Tuning a nanobody against a bacterial multidrug resistance outer membrane protein

The starting design is a nanobody that rests its CDR2 and CDR3 loops against a helical stretch of its target, a bacterial multidrug resistance outer membrane protein. Nothing here is measured: structures and binding outcomes alike are computational predictions.

Target sequence: MPLFDGGRLNANLEGTRAASNMMIERYNQSVLNAVRDVAVNGTRLQTLNDEREMQAERVEATRFTQRAAEAAYQRGLTSRLQATEARLPVLAEEMSLLMLDSRRVIQSIQLMKSLGGGYQAAPVVEKK

Starting nanobody: EVQLVESGGGLVEAGGSLRLSCVASGLTLSRYSMAWFRQVPGQEREFVSHIGRFGILIYYADSVKGRFTISRDNAKNAMYLQMNELKPDDTAVYYCAASRGFFRPGDPEEAYDFWGQGTQVTVSS

The predicted pose of the binder on its target:
Amino acid sequence: MPLFDGGRLNANLEGTRAASNMMIERYNQSVLNAVRDVAVNGTRLQTLNDEREMQAERVEATRFTQRAAEAAYQRGLTSRLQATEARLPVLAEEMSLLMLDSRRVIQSIQLMKSLGGGYQAAPVVEKK
Amino acid sequence: EVQLVESGGGLVEAGGSLRLSCVASGLTLSRYSMAWFRQVPGQEREFVSHIGRFGILIYYADSVKGRFTISRDNAKNAMYLQMNELKPDDTAVYYCAASRGFFRPGDPEEAYDFWGQGTQVTVSS
Repeated sequence: MPLFDGGRLNANLEGTRAASNMMIERYNQSVLNAVRDVAVNGTRLQTLNDEREMQAERVEATRFTQRAAEAAYQRGLTSRLQATEARLPVLAEEMSLLMLDSRRVIQSIQLMKSLGGGYQAAPVVEKK
Repeated sequence: EVQLVESGGGLVEAGGSLRLSCVASGLTLSRYSMAWFRQVPGQEREFVSHIGRFGILIYYADSVKGRFTISRDNAKNAMYLQMNELKPDDTAVYYCAASRGFFRPGDPEEAYDFWGQGTQVTVSS
């Protein structure tokens, strides 16, 4: 075994293998992190979708109650104040639904980012 | 393969009570809004009651308010209709139905994707 050539060649191969192994391990870790991010963000979005459907039921229930209160007022059975006060729960539940929709948009963006592996916004080419 | 099966119908005297059950197979009811309809032969189907996917949104037809109670048990994949103070006018075939979306009692039949075969309820005077 030539001491000069074999020693340098073996040291270069070991250095190249170590660098390749480090690059493979970084790649493998990046893949695992990406899979984890997709799974977490997907689960969060599914949970927000269920919460949104539940909140939609609350909104419609309060709208039904408000419509019944308005009908009672129109028939002279209740006061204008009672009919007006029945609108407050509708507004409160509608605001909660809007907040859930906002959270769902944010979460869908987080999911999109995890699918793109750090995706950047498209170049600024305006869409109307 | 998807089936909704009603049970609990029968003959009862006026003022009596019955409890109808609707059990699903091939369908996970917790993902659906559910309803009861009834039909007298020769007439259109009549909406009876609706329960939302989460049990928060509940409707009753005016003719049954205060006498009927709709409920659901997602663990048993079932929906129920407790019928109290039954009247001869309640005599009909009762159907359960399921829908993926919200449904209002206004155009009730077209919004429901799955239907049971019906169970006869007869109220004698």

Numbering runs sequentially along each chain, not by an antibody scheme, and all mutations are in the binder.

In CDR2, the binder's Arg53 forms salt bridges with target Asp50 and Glu53. Binder Phe54 lies against target Glu53, Met54 and Glu57, binder Ile56 against Met54, Glu57 and Arg58, and binder Leu57 against Glu57, Glu60 and Ala61. Each of these binder residues also makes a backbone hydrogen bond to target Glu57. Further along, binder Tyr59 meets target Phe64, while Phe102 of CDR3 covers target Ala56 and Glu57. Each mutant is compared with the parent sequence, meaning the best design so far.

Q: How does the G55L/R104Y mutant bind the target compared with the parent sequence?

A: It is predicted to bind more weakly, and the parent stays. In the parent, binder Gly55 only grazes target Glu57, and binder Arg104 only grazes target Glu60. The mutant cannot be placed reliably, so its contacts are unknown. Leucine may distort CDR2, or losing a positive charge near glutamate may hurt, but the effects cannot be separated.

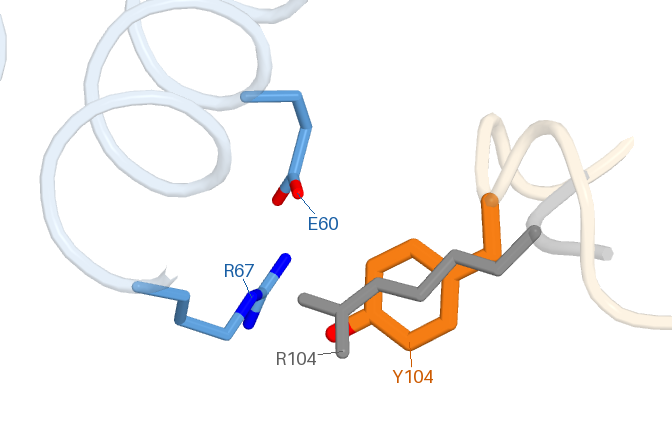
R104Y is shown near target Glu60 and Arg67, with the old side chain gray, the new one orange and target residues blue. Throughout, dashed lines are the polar contacts of just the one model drawn; some don't hold up in repeat predictions, and the text doesn't count them.

Q: Say we engineer L57W into the binder. Gain, loss, or no real change in binding?

A: A predicted gain, and L57W is carried forward. Binder Trp57 keeps leucine's contacts and also reaches target Phe64, which binder Pro105 now touches too. The larger aromatic ring probably covers the nonpolar patch at target Ala61 and Phe64 more fully. The design improves even though binder Arg53 loses its salt bridge to target Asp50.

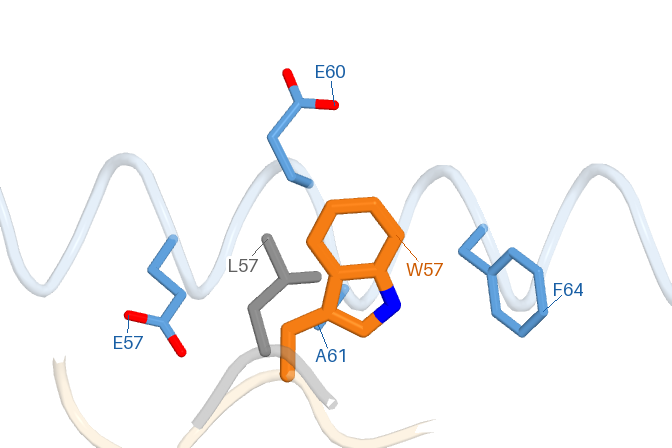
L57W is shown with target Glu57, Glu60, Ala61 and Phe64.

Q: Does F103V/G106P/A111L make this nanobody a weaker binder?

A: No, predicted binding is about the same, so the parent sequence is retained. None of these CDR3 positions holds a lasting contact with the target before or after. Elsewhere, binder Arg53 and Phe54 pick up target Asp50, and binder Gly55 gains a backbone hydrogen bond to target Glu57, while binder Pro105 leaves target Phe64. New contacts need not add up to a better design.

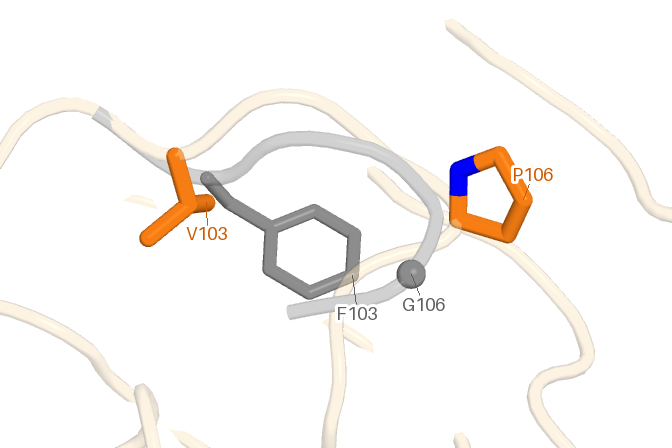
F103V and G106P are shown with the old binder laid onto the new pose and no target residue close enough to draw.

Q: Is there any binding benefit from F103V/P105R/A111L?

A: Yes, a predicted benefit, and all three mutations join the parent sequence. Binder Arg105 gives up proline's contact with target Phe64, and none of the new side chains engages the target steadily. However, binder Arg53 regains its salt bridge to target Asp50, binder Phe54 reaches that same aspartate, and binder Arg104 settles against target Glu60.

Extra positive charge may suit this acidic surface, or removing proline may let CDR3 sit differently. The previous mutant shares F103V/A111L, which points toward P105R, but it also carries G106P, so the comparison does not isolate the cause.

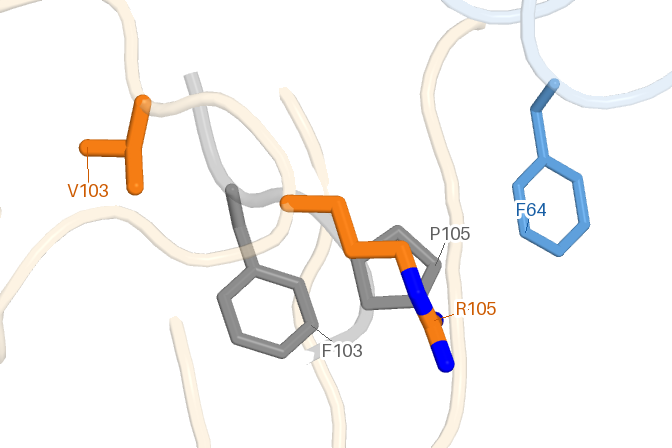
P105R and F103V are shown with target Phe64.

Q: How does F102V/R104K compare with the parent sequence in binding?

A: It is predicted to bind far more weakly and is dropped. Binder Phe102 spans target Ala56, Glu57 and Glu60 in the parent, whereas the smaller valine reaches only Glu60. Binder Lys104 touches target Glu60 as arginine does, without arginine's close approach to the like-charged target Arg63. Lost aromatic packing is a plausible cause, although the lysine may contribute.

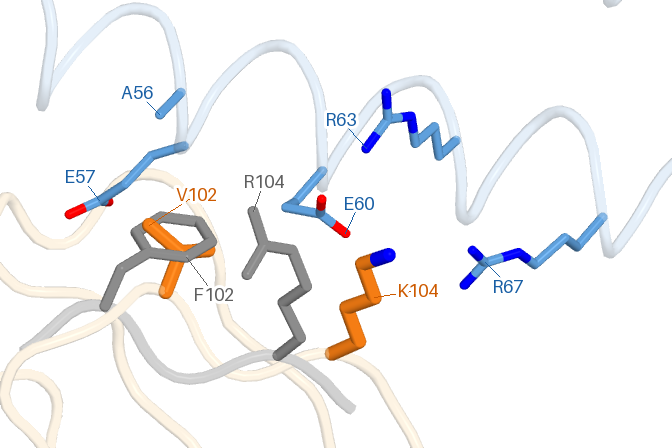
F102V and R104K are shown with target Ala56, Glu57, Glu60, Arg63 and Arg67.

Q: Suppose we introduce R53L/G55S/R105T. Gain, loss, or no real change?

A: A large predicted loss, so the parent stands. No dependable binding pose emerges. Leucine cannot replace the salt bridges from binder Arg53 to target Asp50 and Glu53, and serine may disturb the backbone hydrogen bond from binder Gly55 to target Glu57. Binder Arg105 has no stable contact to lose, but replacing it removes more positive charge. Any of these could contribute.

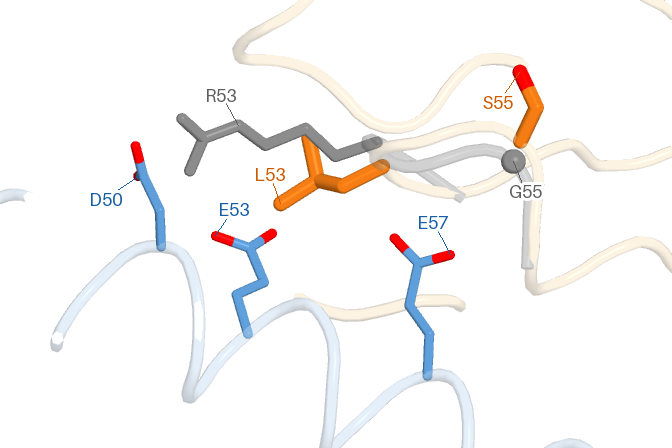
R53L and G55S are laid onto the earlier design's pose, with target Asp50, Glu53 and Glu57.

Q: Does S99A/G106P weaken binding to the target?

A: No, it is predicted to strengthen it, and both mutations are carried forward. Neither position touches the target consistently before or after, so the contacts do not explain the result. Proline restricts the backbone, and the pair might steady CDR3 in a useful shape. Still, G106P also appears in an earlier neutral mutant, so it cannot take the credit alone.

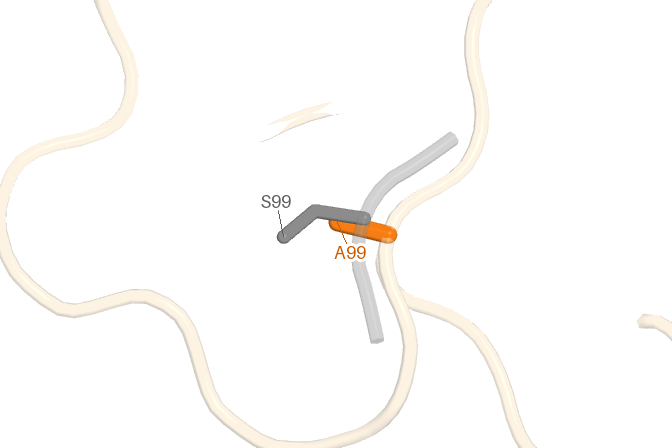
S99A is shown with no target residue close enough to draw.

Q: Does G52R/R53K/F102Y bring any binding benefit?

A: None. It is a severe predicted liability and is not kept. Where binder Gly52 only brushes target Glu57, Arg52 forms salt bridges with target Glu57 and Glu60. But binder Lys53 holds only target Glu53, losing Asp50 and the backbone bond to Glu57, and binder Tyr102 makes no persistent contact.

Binder Phe54 also loses target Asp50 and its backbone bond to Glu57, and binder Ile56 leaves target Met54. The new salt bridges apparently cannot pay for this wider disruption.

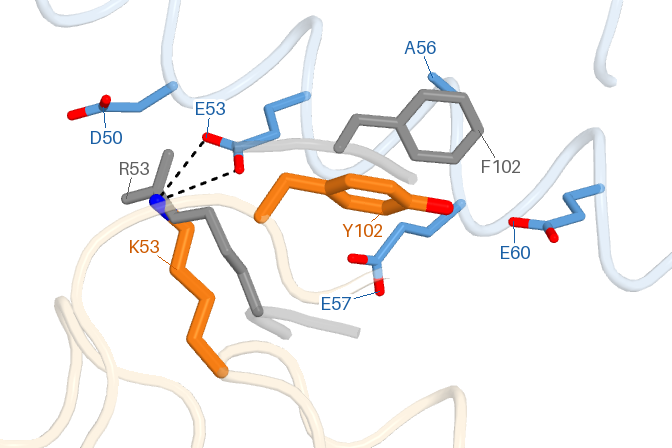
R53K and F102Y are shown with target Asp50, Glu53, Ala56, Glu57 and Glu60.

Q: How does the G52S/I56V/R104L mutant bind relative to the parent sequence?

A: Its computed binding is far weaker, and the parent stays. No trustworthy pose is available to explain why. Valine shortens binder Ile56, which lies against target Met54, Glu57 and Arg58, and leucine removes the charge of binder Arg104 beside target Glu60. Serine adds a side chain at binder Gly52, where there may be little room. Even modest substitutions can be costly together.

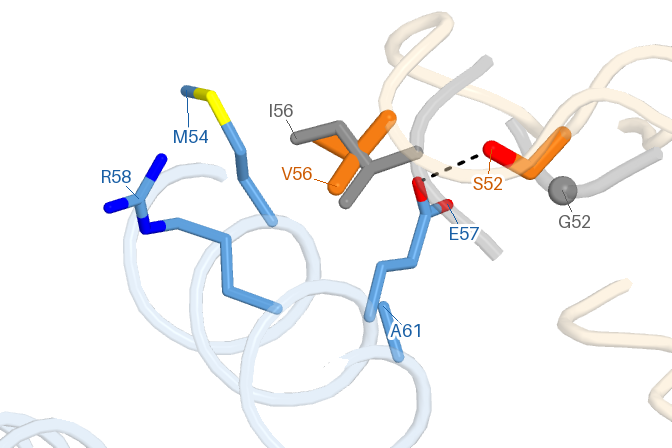
I56V and G52S are shown with target Met54, Glu57, Arg58 and Ala61.

Q: Say we put W57Y into the binder. Gain, loss, or no real change?

A: A predicted loss, so tryptophan remains. Binder Tyr57 keeps the backbone bond to target Glu57 and the packing against Glu57 and Glu60, but loses Ala61 and Phe64. Together with L57W, this suggests that the position rewards broad coverage of the nonpolar patch, which a smaller, more polar ring does not supply.

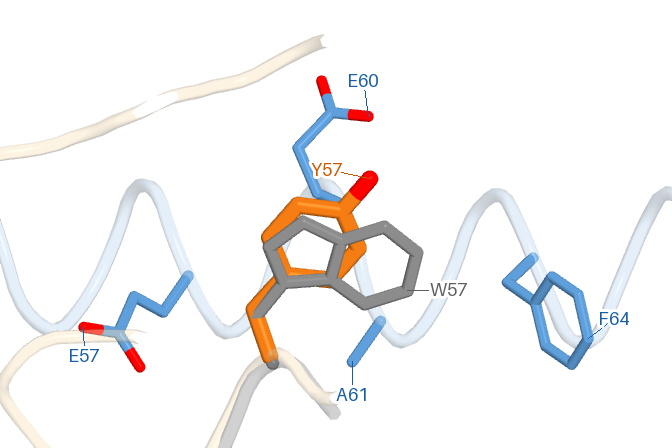
W57Y is shown with target Glu57, Glu60, Ala61 and Phe64.

Q: Does F54W make the nanobody a weaker binder?

A: No, modelled binding is essentially unchanged, and the parent keeps phenylalanine. Binder Trp54 covers the same target residues, Asp50, Glu53, Met54 and Glu57, and preserves the backbone bond, though binder Arg53 loses its packing against target Glu53. The larger ring finds no new partner here, which may be why it brings no gain.

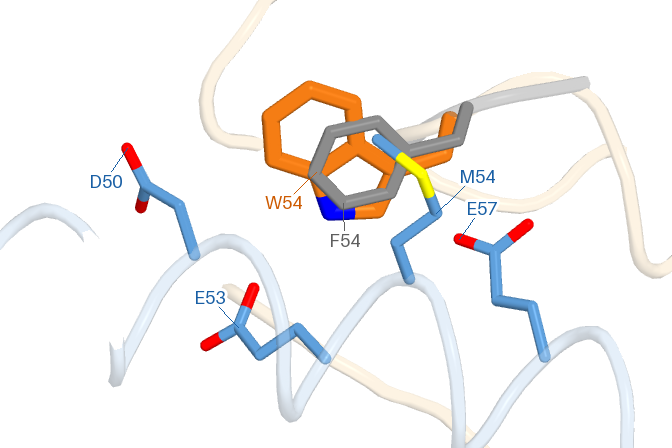
F54W is shown with target Asp50, Glu53, Met54 and Glu57.

Q: Any binding benefit from F54R?

A: None. It is predicted to be a major liability and is discarded. Arginine might seem a good match for target Asp50, Glu53 and Glu57, yet the mutant finds no convincing position on the target. Since phenylalanine and tryptophan both serve, this site probably needs a broad ring against target Met54 and the carbon portions of the acidic side chains.

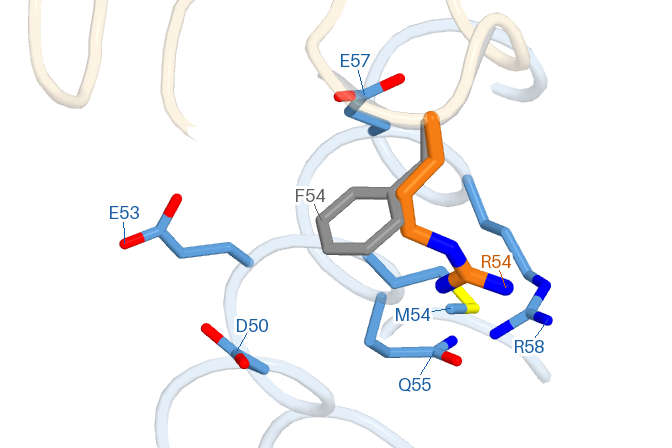
F54R is laid onto the earlier design's pose, with target Asp50, Glu53, Met54, Gln55, Glu57 and Arg58.

Q: How does binding by R53S/F54I/G55L compare with that of the parent sequence?

A: It is expected to be far weaker, and the parent is retained. The mutant's placement is too uncertain to read contacts from. It removes the charge that pairs with target Asp50 and Glu53, the ring that covers target Met54, and the glycine beside target Glu57 all at once, so the blame cannot be divided.

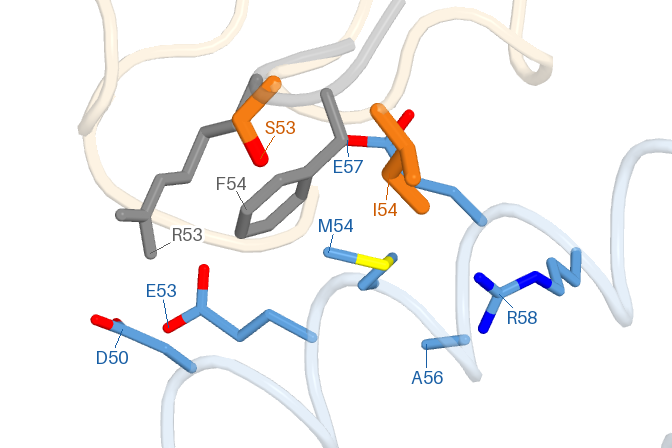
F54I and R53S are laid onto the earlier design's pose, with target Asp50, Glu53, Met54, Ala56, Glu57 and Arg58.

Q: Suppose we make G55N. Gain, loss, or no real change?

A: A large predicted loss, and glycine stays. Binder Gly55 has only a glancing contact with target Glu57, yet this mutation alone leaves no reliable pose. Glycine may allow a tight turn or close approach that presents the CDR2 backbone to that glutamate. This fits the losses in the mutants carrying leucine or serine here.

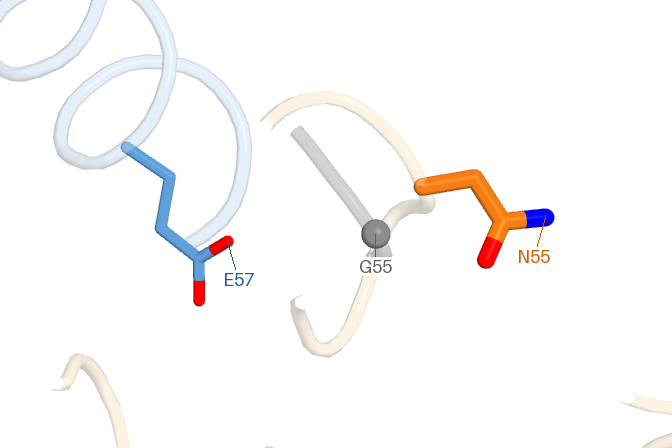
G55N is shown with target Glu57.

Q: Does I56D/F102Q make this a weaker binder of the target?

A: Yes, it is predicted to be far weaker, and it is not adopted. The mutant has no well-defined pose. In the parent, binder Ile56 rests on target Met54, Glu57 and Arg58, and binder Phe102 on target Ala56, Glu57 and Glu60. Polar replacements probably sacrifice this packing, and aspartate may also repel target Glu57.

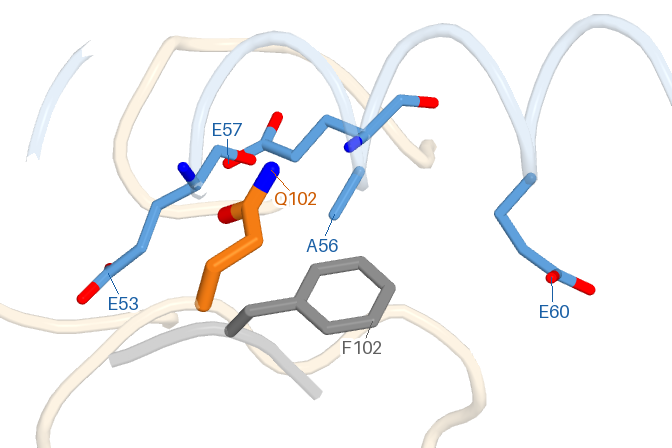
F102Q is laid onto the earlier design's pose, with target Glu53, Ala56, Glu57 and Glu60.

The best design overall carries L57W/S99A/F103V/P105R/G106P/A111L. It is predicted to bind far better than the starting design, with moderate confidence in the modelled interface.

Final nanobody: EVQLVESGGGLVEAGGSLRLSCVASGLTLSRYSMAWFRQVPGQEREFVSHIGRFGIWIYYADSVKGRFTISRDNAKNAMYLQMNELKPDDTAVYYCAAARGFVRRPDPEELYDFWGQGTQVTVSS

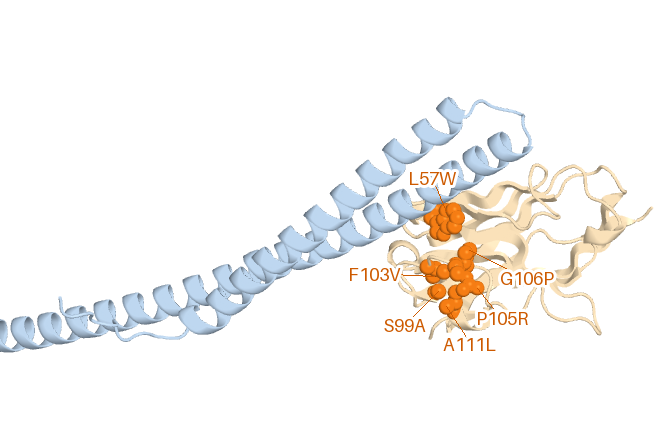
The whole final complex is shown with the target pale blue, the binder pale orange and side chains that differ from the start as orange spheres.

Against this target, the predictions favor a CDR2 whose backbone hydrogen bonds to target Glu57, surrounded by well-fitted side chains. On the binder, that means arginine at 53 for target Asp50 and Glu53, phenylalanine or tryptophan at 54 and isoleucine at 56 around target Met54, and tryptophan at 57 reaching target Ala61 and Phe64, with binder Tyr59 alongside. In CDR3, they favor keeping Phe102 across target Ala56, Glu57 and Glu60, and Arg104 beside target Glu60. Support is most direct for binder positions 54, 55 and 57, which are each mutated alone.

The predictions also favor keeping binder Gly55, and perhaps Gly52, and they argue against trading nonpolar packing for charged or polar groups simply because the target is acidic. The room for improvement appears to lie in covering the target's nonpolar patch and in adjusting CDR3 residues outside the direct interface.